Scientist: How does a helical minibinder grip a surface of strands and loops, where backbone groups and charged side chains need partners and nonpolar patches need cover? That is the problem at this site on a DUF4377 domain-containing protein from Marivirga.

The target sequence is: MKYYLIILLFTSIFVSCNENPDEELDSEIIKVELSGTEKYSFTLRKAIPVEGGFEIREQAKNFQISNVQFGKFTYQAKEGFKGDEIIEIVEVGSIGDDNFTDYYKWVFKIKVK

The 63-residue starting binder is: PSKSEEFMRRILKQNPKESKEIIKKLEKLSPEEKEKYYKLFRKLFIMYGSAYAAILIFKKIIQ

Predicted structure:
Amino acid sequence: MKYYLIILLFTSIFVSCNENPDEELDSEIIKVELSGTEKYSFTLRKAIPVEGGFEIREQAKNFQISNVQFGKFTYQAKEGFKGDEIIEIVEVGSIGDDNFTDYYKWVFKIKVK
Amino acid sequence: PSKSEEFMRRILKQNPKESKEIIKKLEKLSPEEKEKYYKLFRKLFIMYGSAYAAILIFKKIIQ
């Protein structure tokens, strides 16, 4: 036999061709309507399988409050602001090295009336 | 630039008001000293679970 050598070669080719592109990040879109300076809060998912935390990846432009603390996103518009805001929040994590991986994204689409 | 530097720079950009004093202090430091602070910031992020919280704590540490 040369039979197992041929199988080994095909396995190598499959492994070489099996590189997947990055998967689409899991996400959800949350649409919110607020009146004036009404304060909004949303409790984010707390657990991923690794050590991690939340970061704002896309920040509102008009706010007096827009942050994540204690697993809670809080938003409050500037006085007199009316319009649309987008806040993107990502939970990132690490398996114990310097690499952070994105695990989930929230997209808050806020209309301030 | 290290992964820790890239992470901290990304976070500071998204929080310009809170980050002003941090940027001022860091720009005076040698690259080796900066890297120590980038790594500290990463640890604060893991410890407190949010980039914003890490900024607030980091500011108190460097005062």
């Amino acid at each position: 036999m040369k039979y197992y050598l041929i199988i080994l070669l095909f396995t190598s080719i499959f492994v070489s061709c099996n590189e997947n592109p990055d998967e689409e990040l899991d996400s959800e879109i949350i649409k919110v309507e607020l009146s004036g300076t009404e304060k909004y809060s949303f409790t984010l998912r707390k657990a991923i399988p690794v050590e991690g935390g939340f970061e704002i990846r896309e920040q509102a432009k008009n706010f007096q409050i827009s942050n994540v603390q204690f697993g809670k996103f809080t938003y409050q518009a500037k006085e007199g602001f009316k319009g649309d805001e987008i806040i993107e929040i990502v939970e990132v994590g690490s398996i114990g090295d310097d690499n952070f991986t994105d695990y989930y994204k929230w997209v808050f689409k806020i209309k301030v009336k | 630039p290290s992964k820790s530097e890239e992470f901290m720079r990304r976070i500071l950009k998204q929080n310009p008001k809170e980050s002003k004093e941090i940027i001022k202090k860091l720009e005076k430091l040698s690259p080796e000293e900066k890297e120590k602070y980038y790594k500290l910031f990463r640890k604060l992020f893991i410890m407190y679970g949010s980039a914003y919280a890490a900024i607030l704590i980091f500011k108190k540490i460097i005062q």

Colleague: The structures and binding outcomes here are all computed predictions, with nothing measured. Each variant is built on the best design so far, the reference, and compared with it.

Scientist: Take K20E. Binder Lys20, in helix 2, has no lasting contact with the target. Is predicted binding up, down, or flat?

Colleague: Flat. Glutamate finds no partner either, so the charge reversal is probably too remote to matter. The starting design stays the reference.

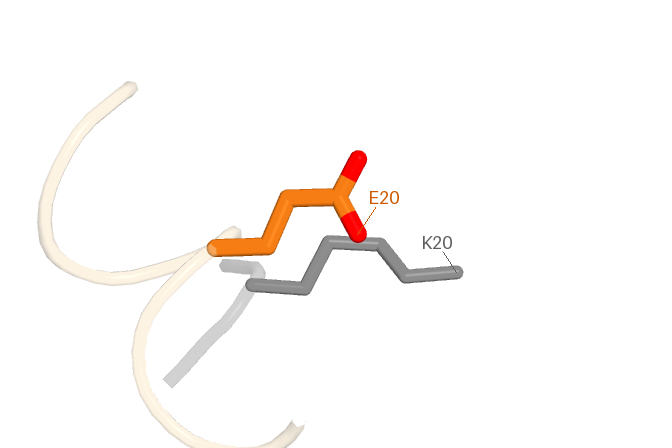
K20E, with no target residue near enough to draw; close-ups show the old side chain in gray, the new in orange and target residues in blue. In every panel, a dashed line is a polar contact in that particular model; a bond that most other predictions lack is treated as absent in the text.

Scientist: Binder Leu29 sits in a loop, off the interface. Verdict on L29A?

Colleague: Neutral, by prediction. Alanine also stays clear of the target, and the binding surface apparently doesn't depend on the larger side chain. The reference keeps leucine.

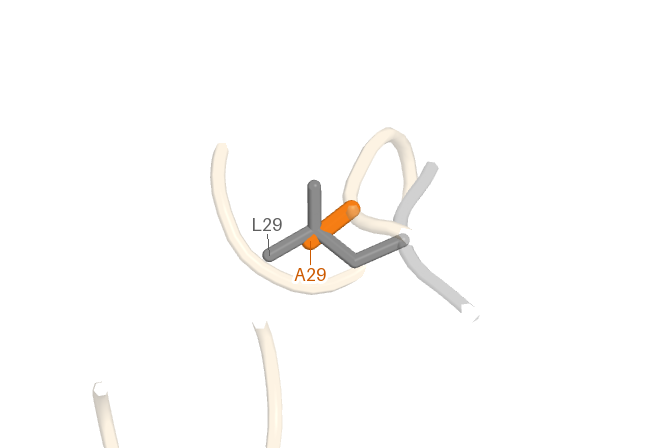
L29A, with no target residue close enough to show.

Scientist: Asn15, another binder loop residue, has no regular partner on the target. How does binding shift, if at all, with N15Q?

Colleague: It is predicted to shift upward. Gln15 hydrogen-bonds to the backbone of target Ser66, probably because the extra methylene brings its amide within reach. Next door, binder Gln14 gains packing and a backbone hydrogen bond with target Gln59, although binder Ser50 stops resting against target Val68. This variant becomes the reference.

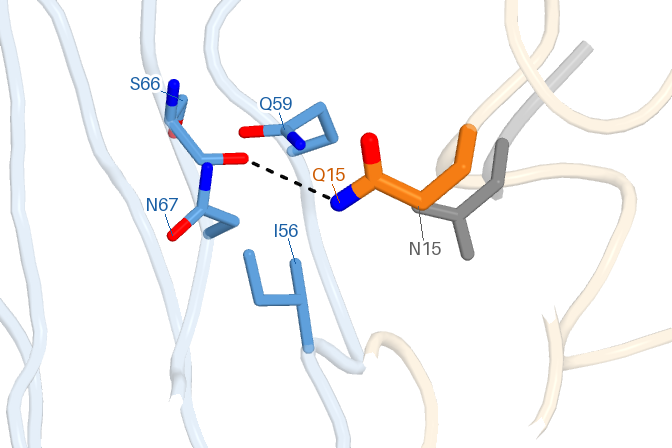
N15Q, with target Ile56, Gln59, Ser66 and Asn67.

Scientist: K43R changes a residue in binder helix 3 that doesn't engage the target. Up, down, or flat?

Colleague: Flat, as modelled. Arginine keeps the charge and makes no stable contact, so the target likely sees little difference. Lysine stays.

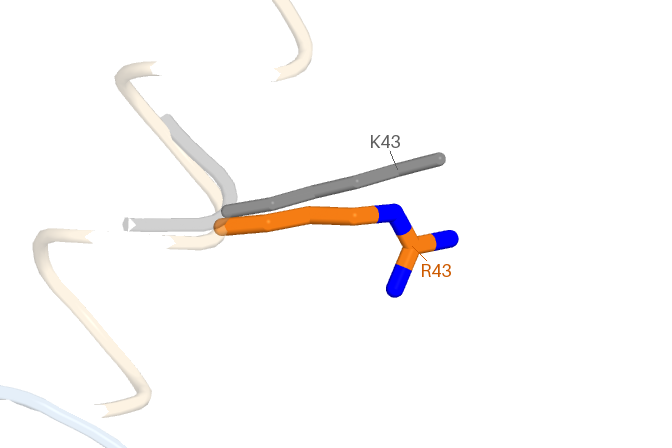
K43R, with no target residue in drawing range.

Scientist: Its neighbor Arg42 hydrogen-bonds to target Ser94 and the backbone of target Asp97, and lies against target Phe100. Verdict on R42S?

Colleague: Beneficial, in the prediction. Serine gives up those hydrogen bonds but still touches Phe100. Elsewhere, binder Lys3 now meets target Asn99, and binder Gln14 meets target Arg57. Perhaps arginine's bonds don't repay the cost of immobilizing a long side chain, or a smaller residue lets the binder settle better. R42S joins N15Q in the reference.

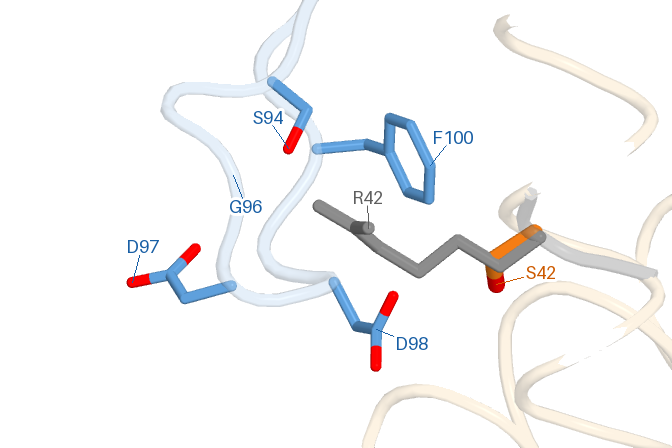
R42S, with target Ser94, Gly96, Asp97, Asp98 and Phe100.

Scientist: Arg10, in binder helix 1, forms a salt bridge with target Glu55 and lies against target Arg57, despite their like charges. How does binding shift with R10L?

Colleague: Sharply downward in the prediction, with no reliable bound arrangement. Leucine removes the repulsion but cannot form the salt bridge, which suggests that the attraction to Glu55 matters more. The reference is unchanged.

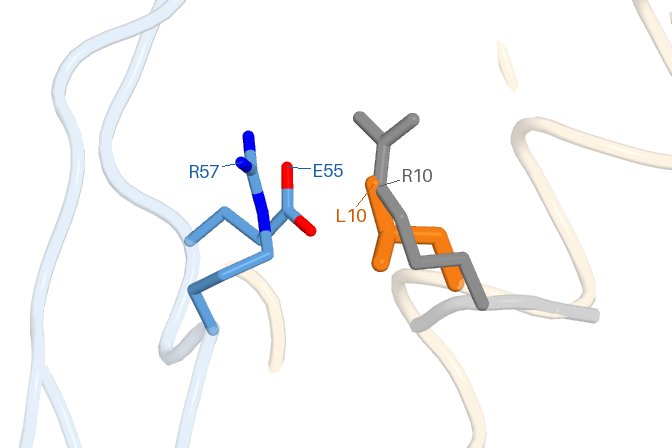
R10L laid onto the reference pose, with target Glu55 and Arg57.

Scientist: Ala51, in binder helix 4, shares a backbone-to-backbone hydrogen bond with target Phe54 and touches target Glu55. Up, down, or flat for A51Q?

Colleague: Down, as computed. Glutamine keeps those contacts, and adds packing against target Ile56 and a hydrogen bond to its backbone. Binder Ser50 gains contact with target Val68 and Gln69, while binder Phe45 trades target Gly52 for Glu55. The added contacts don't explain the decline, though bulk beside the paired backbones may strain the fit. The mutation is dropped.

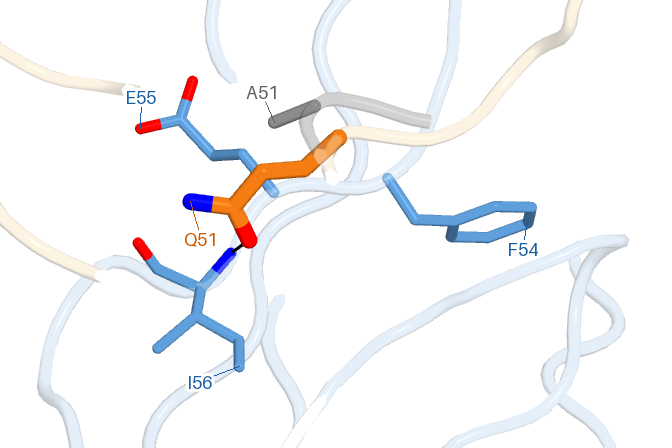
A51Q, with target Phe54, Glu55 and Ile56.

Scientist: Back to binder Arg10, with its salt bridge to target Glu55 and its contact with target Arg57. Verdict on R10G?

Colleague: Strongly detrimental, by prediction, and the binder cannot be placed with confidence. Glycine may loosen the helix, but helix-friendly leucine also fares badly, so the missing arginine interactions are the likelier shared cause. Arg10 stays.

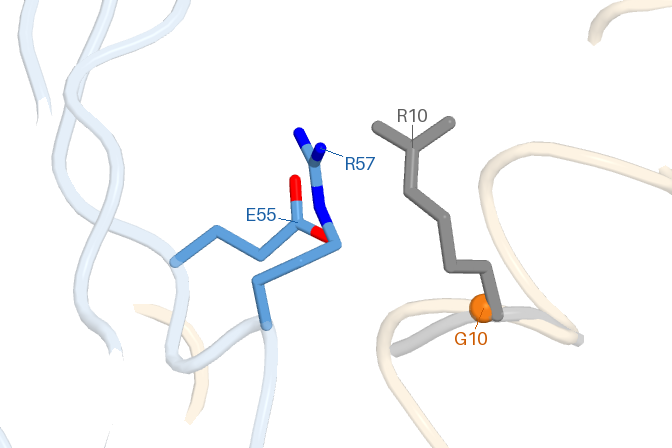
R10G superimposed on the reference pose, with target Glu55 and Arg57.

Scientist: Lys39, in binder helix 3, only grazes target Asp98. Could you tell me whether binding shifts with K39L?

Colleague: It isn't predicted to shift appreciably. Leucine does rest against Asp98, but a nonpolar group probably gains little beside a carboxylate. The mutation isn't carried forward.

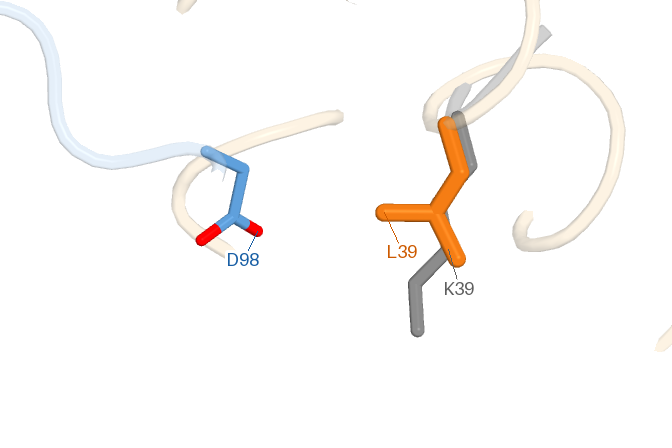
K39L, with target Asp98.

Scientist: Gly49, in the binder loop before helix 4, hydrogen-bonds backbone to backbone with target Phe54. Up, down, or flat for G49A?

Colleague: Far down, as modelled, leaving no dependable picture of the complex. Alanine has the same backbone bonding groups, so the likely trouble is its methyl, which could crowd the target strand or disfavor a turn that glycine adopts easily. The reference keeps glycine.

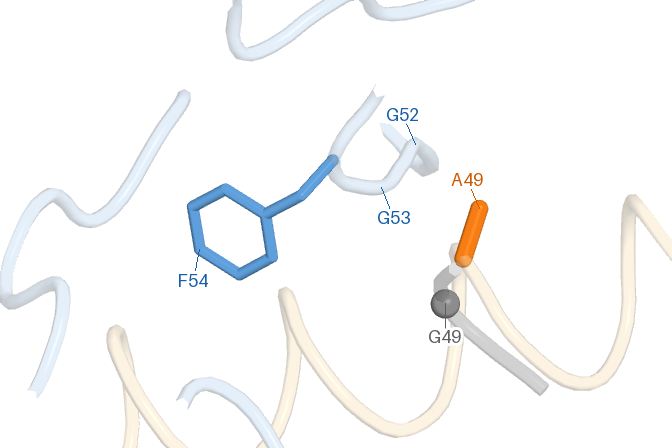
G49A placed on the reference pose, with target Gly52, Gly53 and Phe54.

Scientist: Tyr52, in binder helix 4, lies against target Asn67 and Gln69. Verdict on Y52M?

Colleague: Predicted to be strongly detrimental. Methionine touches the same residues, and binder Ser50 regains target Val68, but packing is lost between binder Gln14 and target Arg57, and between binder Ala51 and target Glu55. A flat, rigid ring may fit those amide side chains, and steady the whole binder, better than a flexible chain does. Tyrosine stays.

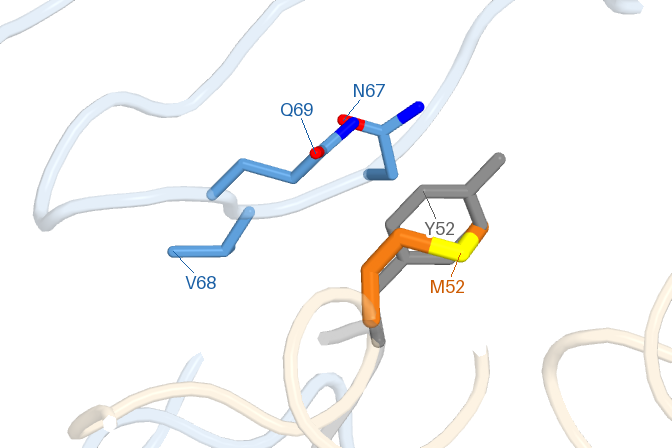
Y52M, with target Asn67, Val68 and Gln69.

Scientist: R10Q puts a polar, uncharged residue where the binder's arginine pairs with target Glu55 and leans on target Arg57. How does binding shift, if at all?

Colleague: It shifts steeply downward in the prediction, again without a trustworthy pose. Glutamine can donate hydrogen bonds, yet like leucine and glycine it lacks arginine's charge and reach. That points to the salt bridge, which the reference retains.

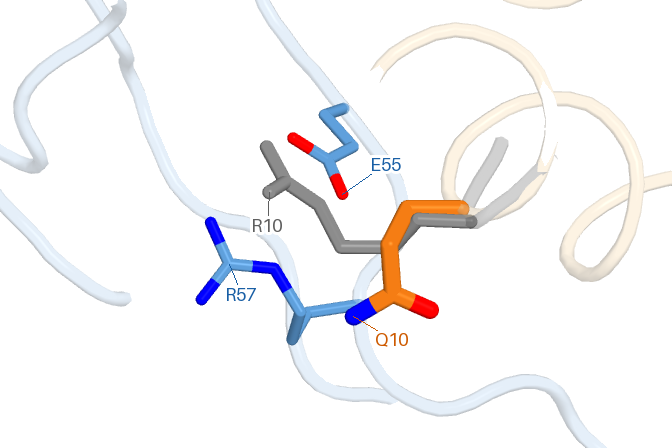
R10Q overlaid on the reference pose, with target Glu55 and Arg57.

Scientist: A51G removes the methyl from binder Ala51, which touches target Glu55 and bonds to the backbone of target Phe54. Up, down, or flat?

Colleague: Up, as computed. Glycine keeps the backbone bond and loses the Glu55 contact, while binder Arg10 and Phe45 now press against that glutamate. Phe45 leaves target Gly52, and binder Ser50 settles against target Val68. Less bulk seems to allow a closer fit, consistent with the decline for glutamine. A51G enters the reference.

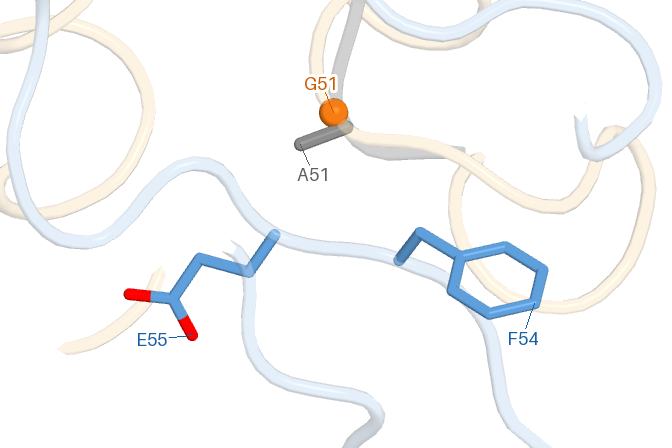
A51G, with target Phe54 and Glu55.

Scientist: Binder loop residue Ser50 now both touches target Val68 and hydrogen-bonds to its backbone. Verdict on S50G?

Colleague: Highly detrimental to predicted binding. Glycine loses that hold and merely brushes target Gly53 and Phe54, and binder Gln14 loses its packing against target Arg57. The serine hydroxyl probably anchors the loop, and a run of glycines may also be too flexible. Serine stays.

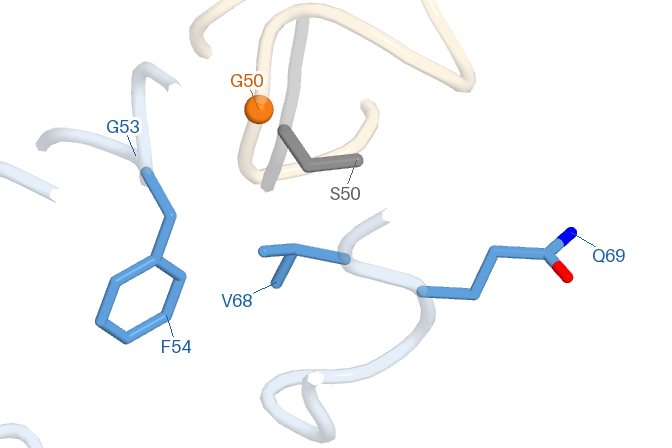
S50G, with target Gly53, Phe54, Val68 and Gln69.

Scientist: Leu56, in binder helix 4, makes only glancing contact with target Gln69. Does binding shift with L56N?

Colleague: It is expected to shift downward. Asparagine makes no lasting target contact. Farther off, binder Gln14 loses its backbone hydrogen bond to target Gln59, and binder Gln15 loses its bond to target Ser66. Leucine may help hold the binder's helices in position, which would explain an effect at a distance. The mutation is dropped.

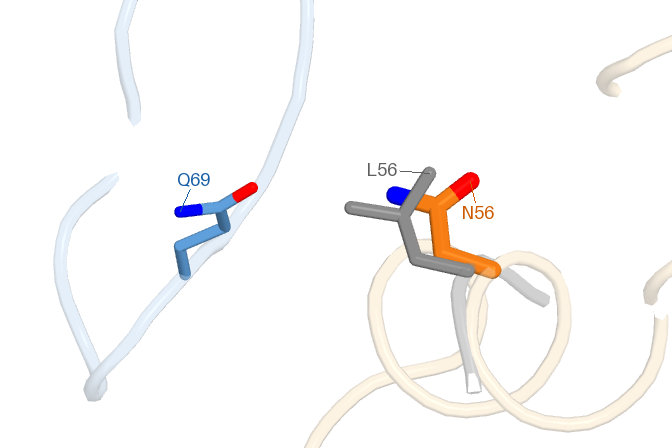
L56N, with target Gln69.

Scientist: G51F puts an aromatic ring on binder Gly51, whose contact is the backbone hydrogen bond with target Phe54. Up, down, or flat?

Colleague: Far down, by prediction, with no convincing bound pose. At this position glycine beats alanine, glutamine trails alanine, and phenylalanine falls far behind glycine, suggesting very little room beside the target strand. Glycine stays.

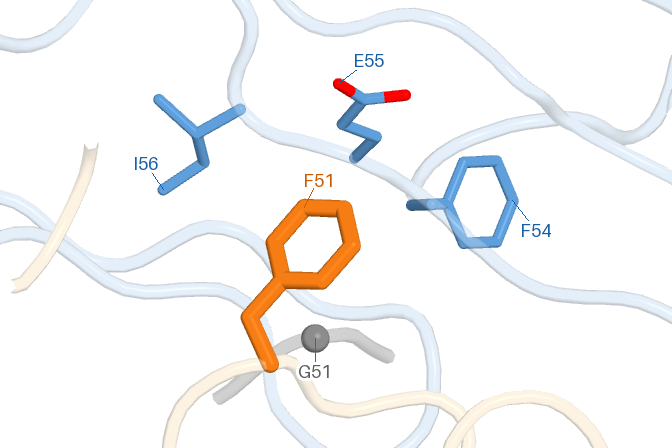
G51F set onto the reference pose, with target Phe54, Glu55 and Ile56.

Scientist: Which design comes out best overall?

Colleague: N15Q+R42S+A51G. It is predicted to bind far better than the starting design, and its interface is modelled with confidence.

Its sequence is: PSKSEEFMRRILKQQPKESKEIIKKLEKLSPEEKEKYYKLFSKLFIMYGSGYAAILIFKKIIQ

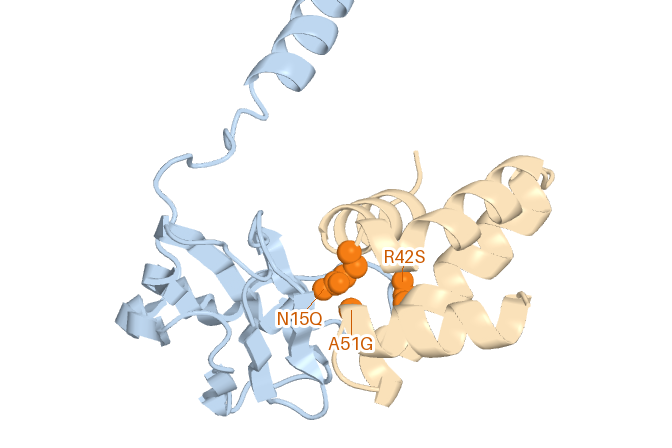
The whole final complex, with the target in pale blue, the binder in pale orange and the N15Q+R42S+A51G positions as orange spheres.

Scientist: So what does this target want from a binder?

Colleague: The predictions favor a close backbone approach to target Phe54, with glycine at binder positions 49 and 51. Between them, serine supplies a hydrogen bond to the backbone of target Val68. They also favor arginine at binder position 10 for target Glu55, and tyrosine at 52 against target Asn67 and Gln69. Glutamine at binder position 15 reaches the backbone of target Ser66, and a small serine at 42 does better than arginine beside target Phe100.

In the final model, binder Phe7, Phe45 and Ile46 gather around target Phe100, the phenylalanines also covering target Val92, while binder Gln14 bonds to the backbone of target Arg57 and Gln59. No variant changes those binder residues, so their importance is inferred from structure alone.

The predictions argue against adding bulk at binder positions 49 or 51, removing the charge at 10, stripping the side chain from 50, trading the ring at 52 for methionine, or replacing the supporting leucine at 56 with polar asparagine. They favor a snug fit along the target's strands, even over a variant that offers extra contacts.